Mutating a minibinder against a Pallidibacillus MarR family regulator

The target is a MarR family winged helix-turn-helix transcriptional regulator from Pallidibacillus. Its site spans helices, strands and loops, mixing aromatic, polar and acidic side chains.

Target sequence: MKINDNLINVYKKMVCTTHSIQEAIKQLISKYKMNYNEFSVLELLYQEGAQPIQKVGKKVLITSSSITYVVDKLEKNGYLERTPCKEDRRVMFVQITNSGTQLMDEIYPQYVEKMKRIFADCRETEMDGLVKILTKVENNAN

Starting 64-residue binder: MKYTREQIEFTADRLEKHYKNLLFVLKRWGQTEEEAANPDAPSIVRTAYKNVIYLLEKLERMLQ

Predicted structure:
């Protein structure tokens, strides 16, 4: 019973930690009138380039209804654009625009600095070990 | 101007990913890299090409 309580406490710590990190990110990006989901989508496209909307939604863990709203807003603000797939026009590709890239070039250094501060007291070996543990847990949860 | 190793590696990683993305887009739109540089190319192809060129040029500046 005590071991089971520790497992649940580890899970709760993970949830609380994730929430705290997301709140720190939200604070940073609020200066740019962006919410977390918008930043997540734009950051993915900034990193990886054009891809189908469904794939973006799965990668950033956003529901299909929410991803449409997020993409609509980013497109309206000029940060990304849609293109129908040539072979199946019901499939929409999204890609970051030059304006979106310039915005992310401004935000991303600040985002990296905030991440460095958040993890400042963690040794590299500790972070490597954490990734290994989380990978095992993720695999078992699938 | 001096860039950290991390900044250079980040840009190099983005260049690699965007180049793979360009190859993927070229295949799906039936284009070649030469055609992607043409202003008449489909918008998604042109933007993917420009993203690669932007990152290549940025990386070159960082390495000077």

Binder helix 1 runs past target Y108, Y46 and F93, while helix 3 meets target E81, Q95, T101 and D105. Every structure and binding outcome here is computed, not measured. Each round mutates the baseline, the best design so far. Residues belong to the binder unless marked as the target's.

1. Is predicted binding tighter, looser or the same with I44->V + Y54->Q? Looser. On helix 3, valine loses contact with target A50 and F93, while glutamine gives up packing against target T101 and a hydrogen bond to target D105. The smaller side chains probably cover this surface less well.

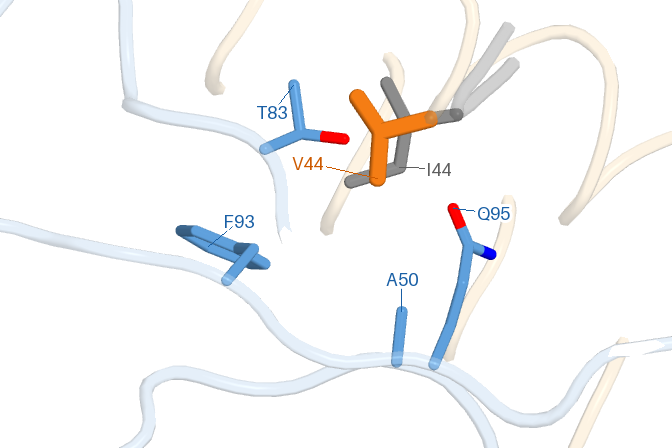
I44->V near target A50, T83, F93 and Q95, with the old side chain gray, the new orange and target residues blue. These views use one predicted model apiece and draw its polar contacts as dashes; the description keeps to bonds found in a majority of the models.

2. Is R14->G + K17->L + I44->T a predicted improvement? No, it is a large step backward, with no reliable binding arrangement. Glycine cannot reproduce arginine's hydrogen bonds to target Y46 or salt bridge to target D105, and threonine makes a packing position polar. K17 only grazes the target.

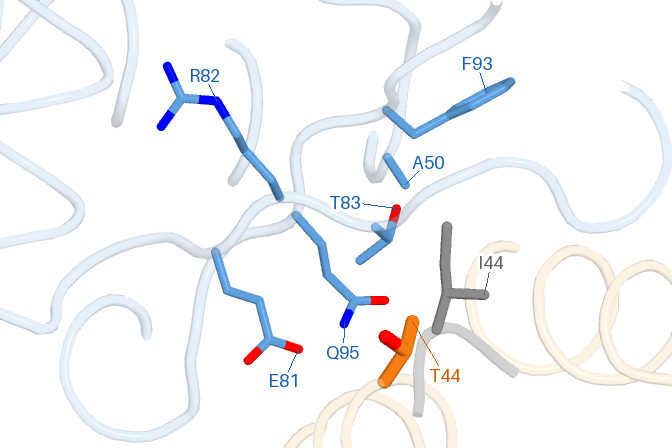
I44->T near target T83, F93 and Q95.

3. Suppose N21->H + K58->Y is introduced: what happens to binding? It is expected to weaken sharply, and the binder's placement becomes uncertain. Histidine may fit poorly where N21 hydrogen-bonds to the target A50 backbone, and tyrosine lacks the charge that pairs K58 with target D105.

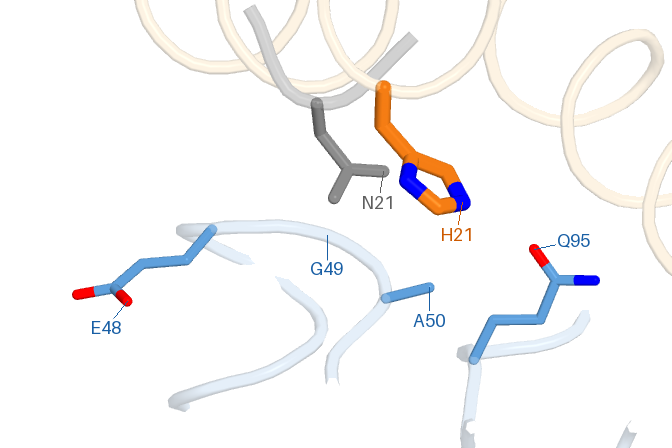
N21->H near target G49, A50 and Q95.

4. Is the binder improved by R14->L + H18->W? It appears not; predicted binding worsens greatly, leaving no dependable complex. Both original helix 1 residues hydrogen-bond to the target Y46 backbone. Leucine's side chain cannot do so, and tryptophan may be too bulky.

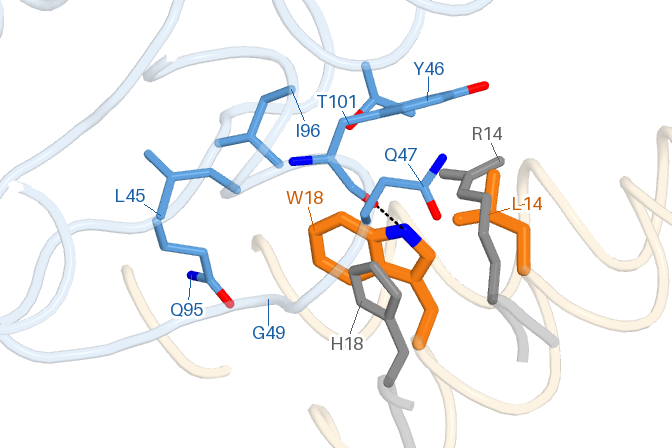
R14->L + H18->W near target Y46, Q47 and I96.

5. With R14->Y + F24->I, does the modelled binder hold on differently? Yes, it loses much of its hold and has no clear placement. Tyrosine removes the charge facing target D105, while isoleucine replaces the ring resting against target F93. Either could be responsible.

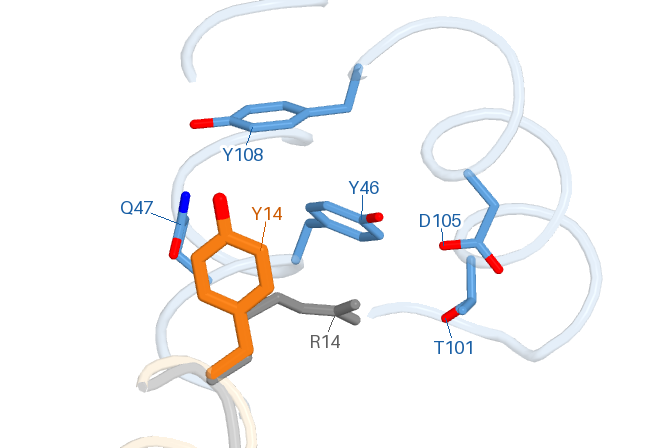
R14->Y overlaid on the baseline pose, near target Y46, Q47 and D105.

6. Is E6->Q + F10->Y + H18->F predicted to bind better or worse than the baseline? Better. F18 trades histidine's hydrogen bond for packing against target Y46, I96 and T101, and Y10's hydroxyl bonds to target Y46. These gains plausibly outweigh the lost salt bridges from E6 to target K116 and R14 to target D105. All three mutations carry forward.

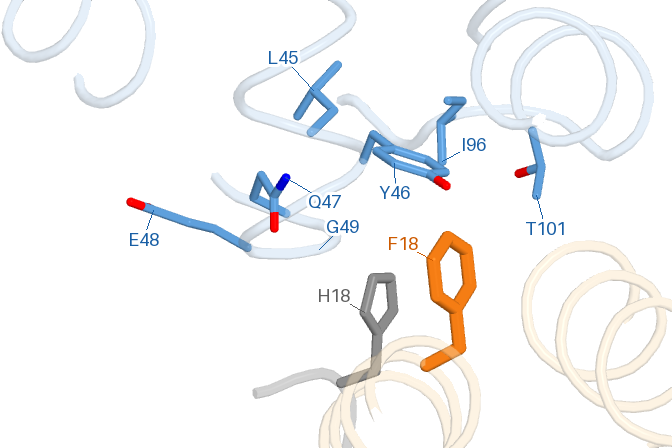
H18->F near target Y46, I96 and T101.

7. What is the verdict on W29->Y + S43->D: tighter, looser or the same? Far looser in the prediction, with no trustworthy arrangement. Tyrosine offers less surface than tryptophan to target T83 and F93. Aspartate may repel target E81, which serine hydrogen-bonds to.

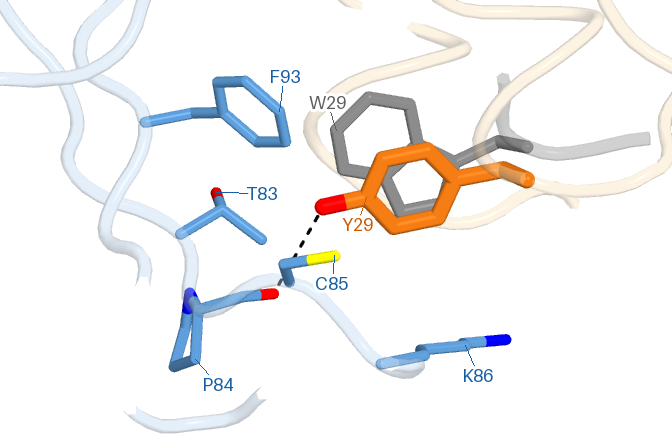
W29->Y near target T83, C85 and F93.

8. Does I44->Y + Y54->Q improve on the baseline? No, it is a major predicted setback, and the complex is unresolved. Tyrosine may crowd target T83 and Q95, where isoleucine fits, while glutamine removes the ring lying across target T101, Q102 and D105.

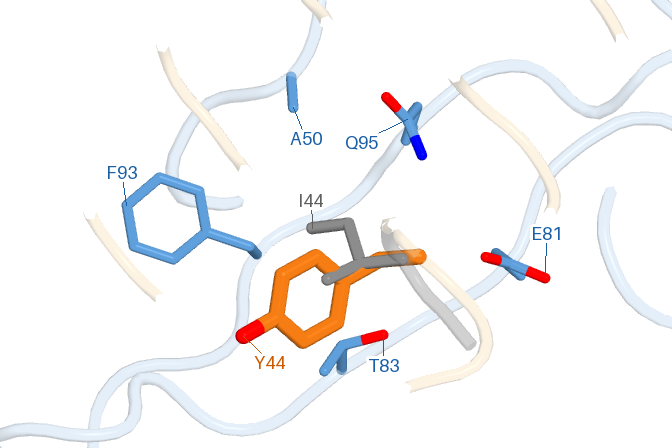
I44->Y overlaid on the baseline pose, near target T83, F93 and Q95.

9. Suppose the binder receives R28->W + K50->Y: how does binding respond? It is predicted to weaken greatly, without a settled placement. R28 leans on target F93, and K50 only brushes target N98. Bulk or lost charge may matter, but these contacts do not explain so large a drop.

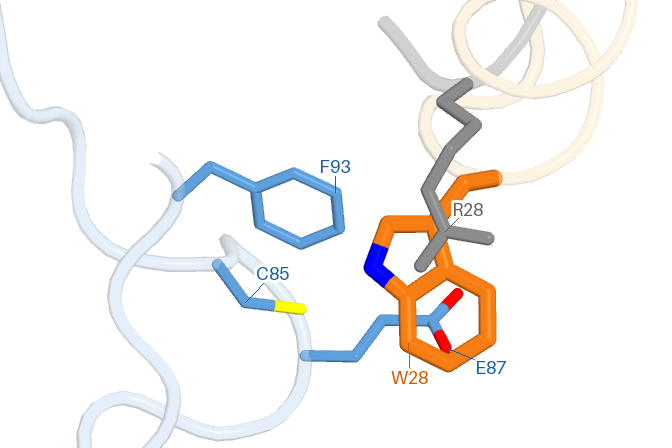
R28->W near target C85, E87 and F93.

10. Does Q6->L + K58->Y make a better binder? Apparently not; computed binding is far worse, with no credible complex. Q6 hardly reaches target K116, so losing K58's salt bridge to target D105 is the likelier cause, consistent with round 3.

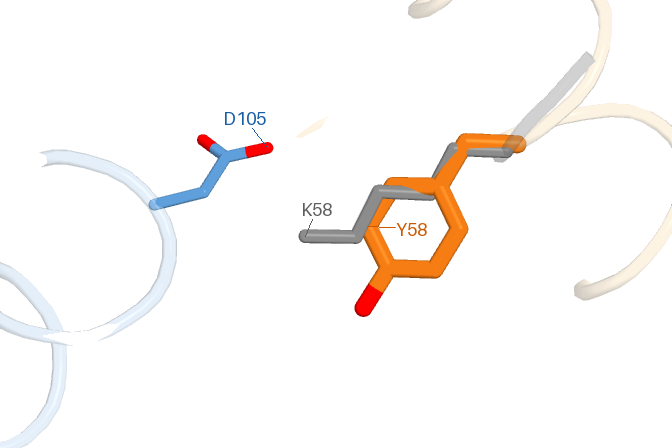
K58->Y overlaid on the baseline pose, near target D105.

11. Does swapping in S43->N + I44->V change the predicted hold? Yes, it loosens. Asparagine preserves the hydrogen bond to target E81. Valine keeps its backbone bond to target Q95 but stops packing against it, suggesting that isoleucine's extra carbon is useful.

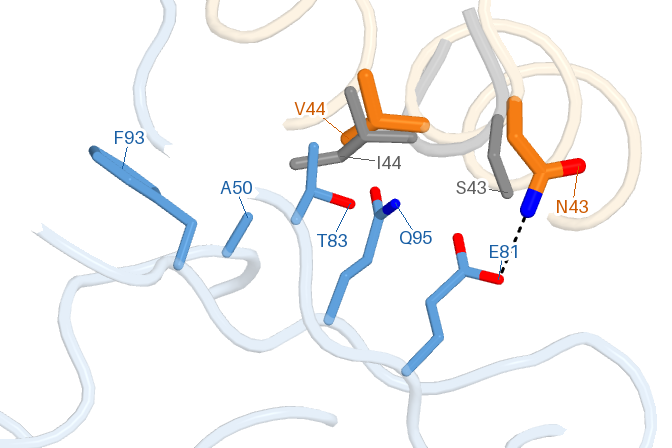
S43->N + I44->V near target E81, T83 and Q95.

12. Should Y10->F + R14->I bind better or worse? Far worse, by prediction, with no reliable placement. Both mutations remove side-chain hydrogen bonding to target Y46. Short, branched isoleucine probably also lacks arginine's reach along target Y46 and Q47.

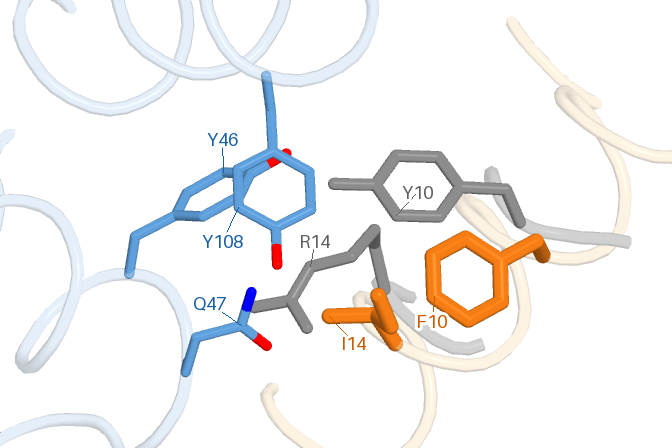
Y10->F + R14->I overlaid on the baseline pose, near target Y46, Q47 and Y108.

13. Does W29->N + T47->Y + Y54->H leave modelled binding tighter, looser or unchanged? Much looser, and the arrangement is uncertain. Smaller residues replace the rings against target F93 and T101, while tyrosine may be too large where T47 hydrogen-bonds to target E81. Their effects cannot be separated.

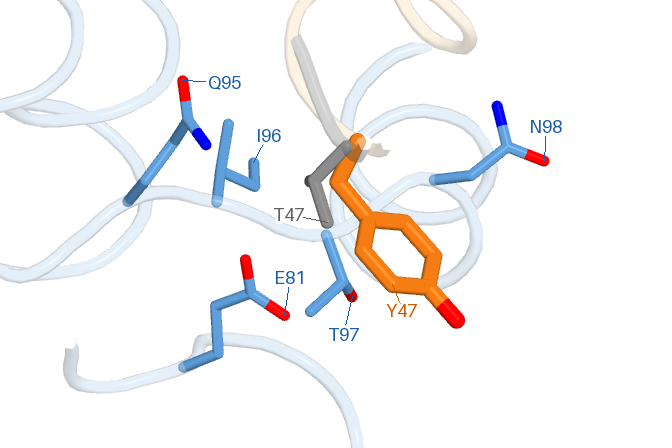
T47->Y overlaid on the baseline pose, near target E81, Q95 and T97.

14. Is N21->D + Y54->R an advance on the baseline? No, predicted binding falls steeply, leaving no convincing complex. Aspartate lacks asparagine's hydrogen-bond donor beside target A50 and Q95. Arginine could pair with target D105, but may not reproduce tyrosine's broad packing.

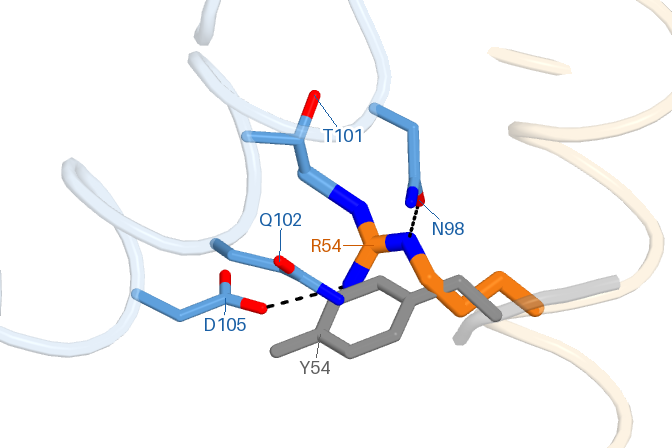
Y54->R near target N98, T101, Q102 and D105.

15. If R14->K + L55->Y is introduced, what happens to binding? It is expected to improve. Lysine keeps the bond to the target Y46 backbone, and K17 takes over bonding to target Q47. Where leucine makes little contact, Y55 packs against target T101 and D105 and hydrogen-bonds to target Y46 and D105, a plausible source of the gain. Both mutations join the baseline.

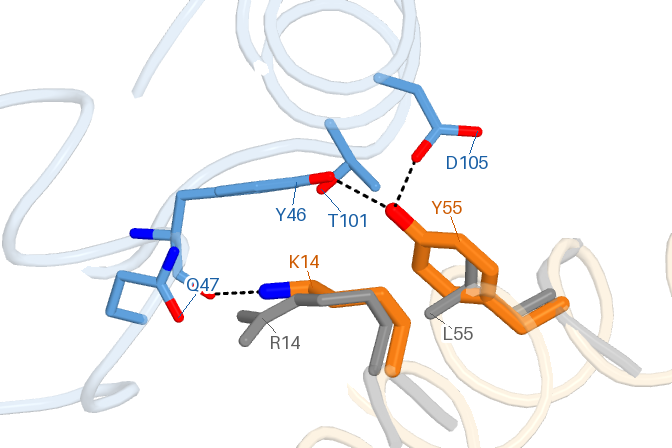
R14->K + L55->Y near target Y46, Q47, T101 and D105.

16. Is the design improved by Y54->L + Y55->R? It seems not; predicted binding worsens greatly. L54 rests only against target N98, and R55 forms a salt bridge with target D105. That apparently cannot replace the tyrosines' packing and hydrogen bonds around target T101 and D105.

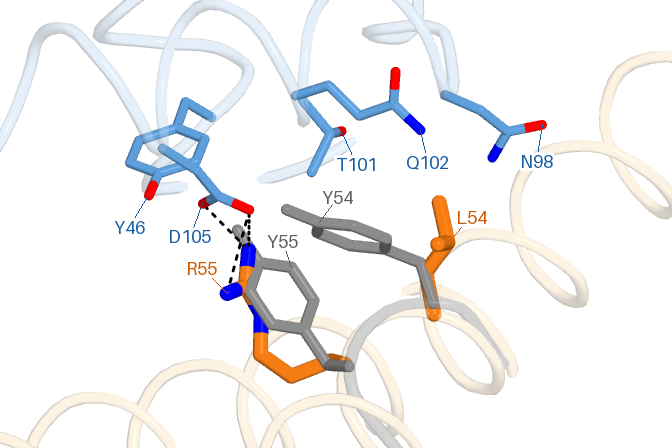
Y54->L + Y55->R near target N98, T101 and D105.

17. With Y10->E + K17->S, does the binder hold on any differently? Not really; predicted binding is about the same. Position 10 loses its contacts with target Y46 and Y108, and position 17 its hydrogen bond to target Q47, suggesting that these are dispensable.

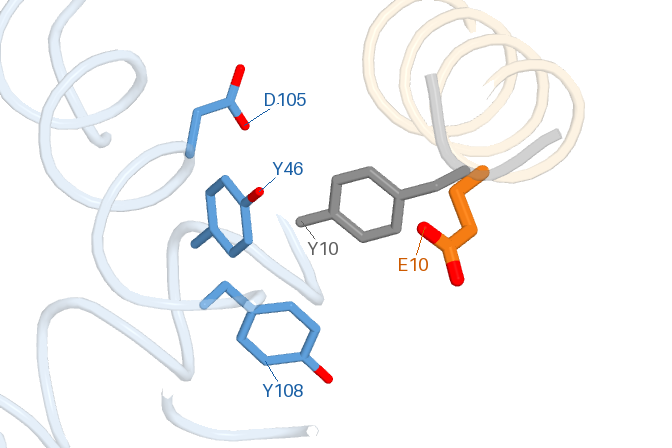
Y10->E near target Y46, D105 and Y108.

18. Is Y10->W + I44->A + T47->M expected to bind better or worse? Much worse. Tryptophan still meets target Y108 but makes no hydrogen bond to target Y46. Positions 44 and 47 both lose hydrogen bonds to target E81, and alanine stops packing against target Q95, probably loosening the grip on the strands.

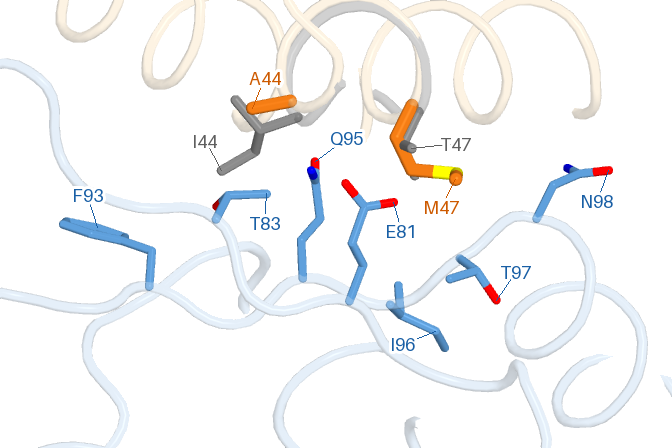
I44->A + T47->M near target E81, T83, Q95 and T97.

19. What is the predicted verdict on Y10->F + R28->I: tighter, looser or the same? Tighter. Phenylalanine stays against target Y108 without the hydrogen bond to target Y46, and isoleucine only skims target F93, where arginine packs. Y54 gains packing against target N98, but the contacts do not clearly explain the improvement. Both mutations are kept.

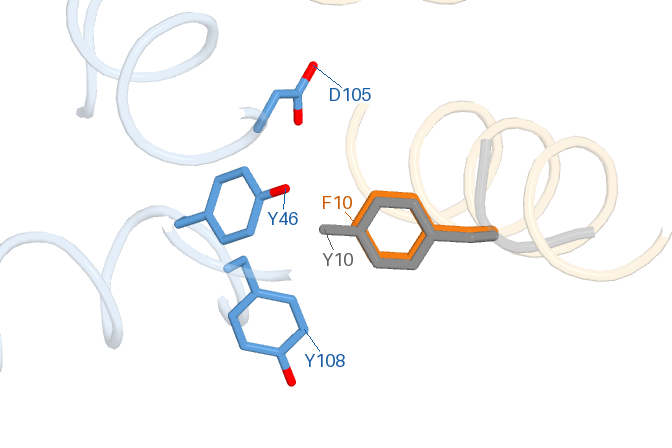
Y10->F near target Y46, D105 and Y108.

The best design comes from round 19 and is predicted to bind far better than the start. It carries E6->Q + R14->K + H18->F + R28->I + L55->Y, with position 10 back at phenylalanine.

Final sequence: MKYTRQQIEFTADKLEKFYKNLLFVLKIWGQTEEEAANPDAPSIVRTAYKNVIYYLEKLERMLQ

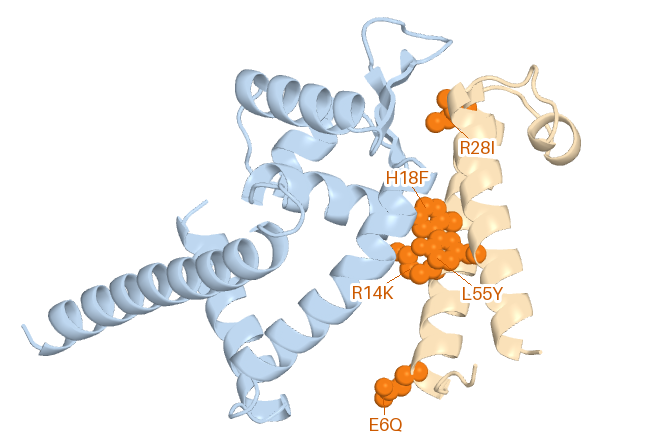
The final complex, with the target pale blue, the binder pale orange and side chains that differ from the start as orange spheres.

Because mutations always come in groups, preferences at single positions are inferences. On helix 1, the predictions favor lysine or arginine at 14 to reach the target Y46 backbone, and phenylalanine at 18 against target I96 and T101. They also favor N21's amide beside target A50, and the rings of F24 and W29 against target F93. Positions 10 and 17 appear more forgiving.

On helix 3, they favor isoleucine at 44 against the target's strands, small hydroxyl residues at 43 and 47 for target E81, tyrosines at 54 and 55 over target T101 and D105, and K58's positive charge for target D105. N51, never mutated, adds hydrogen bonds around target N98. The predictions argue against uncharged residues at 14, smaller or bulkier residues at 44, aspartate at 21 or 43, tyrosine at 58, and replacing W29 or Y54.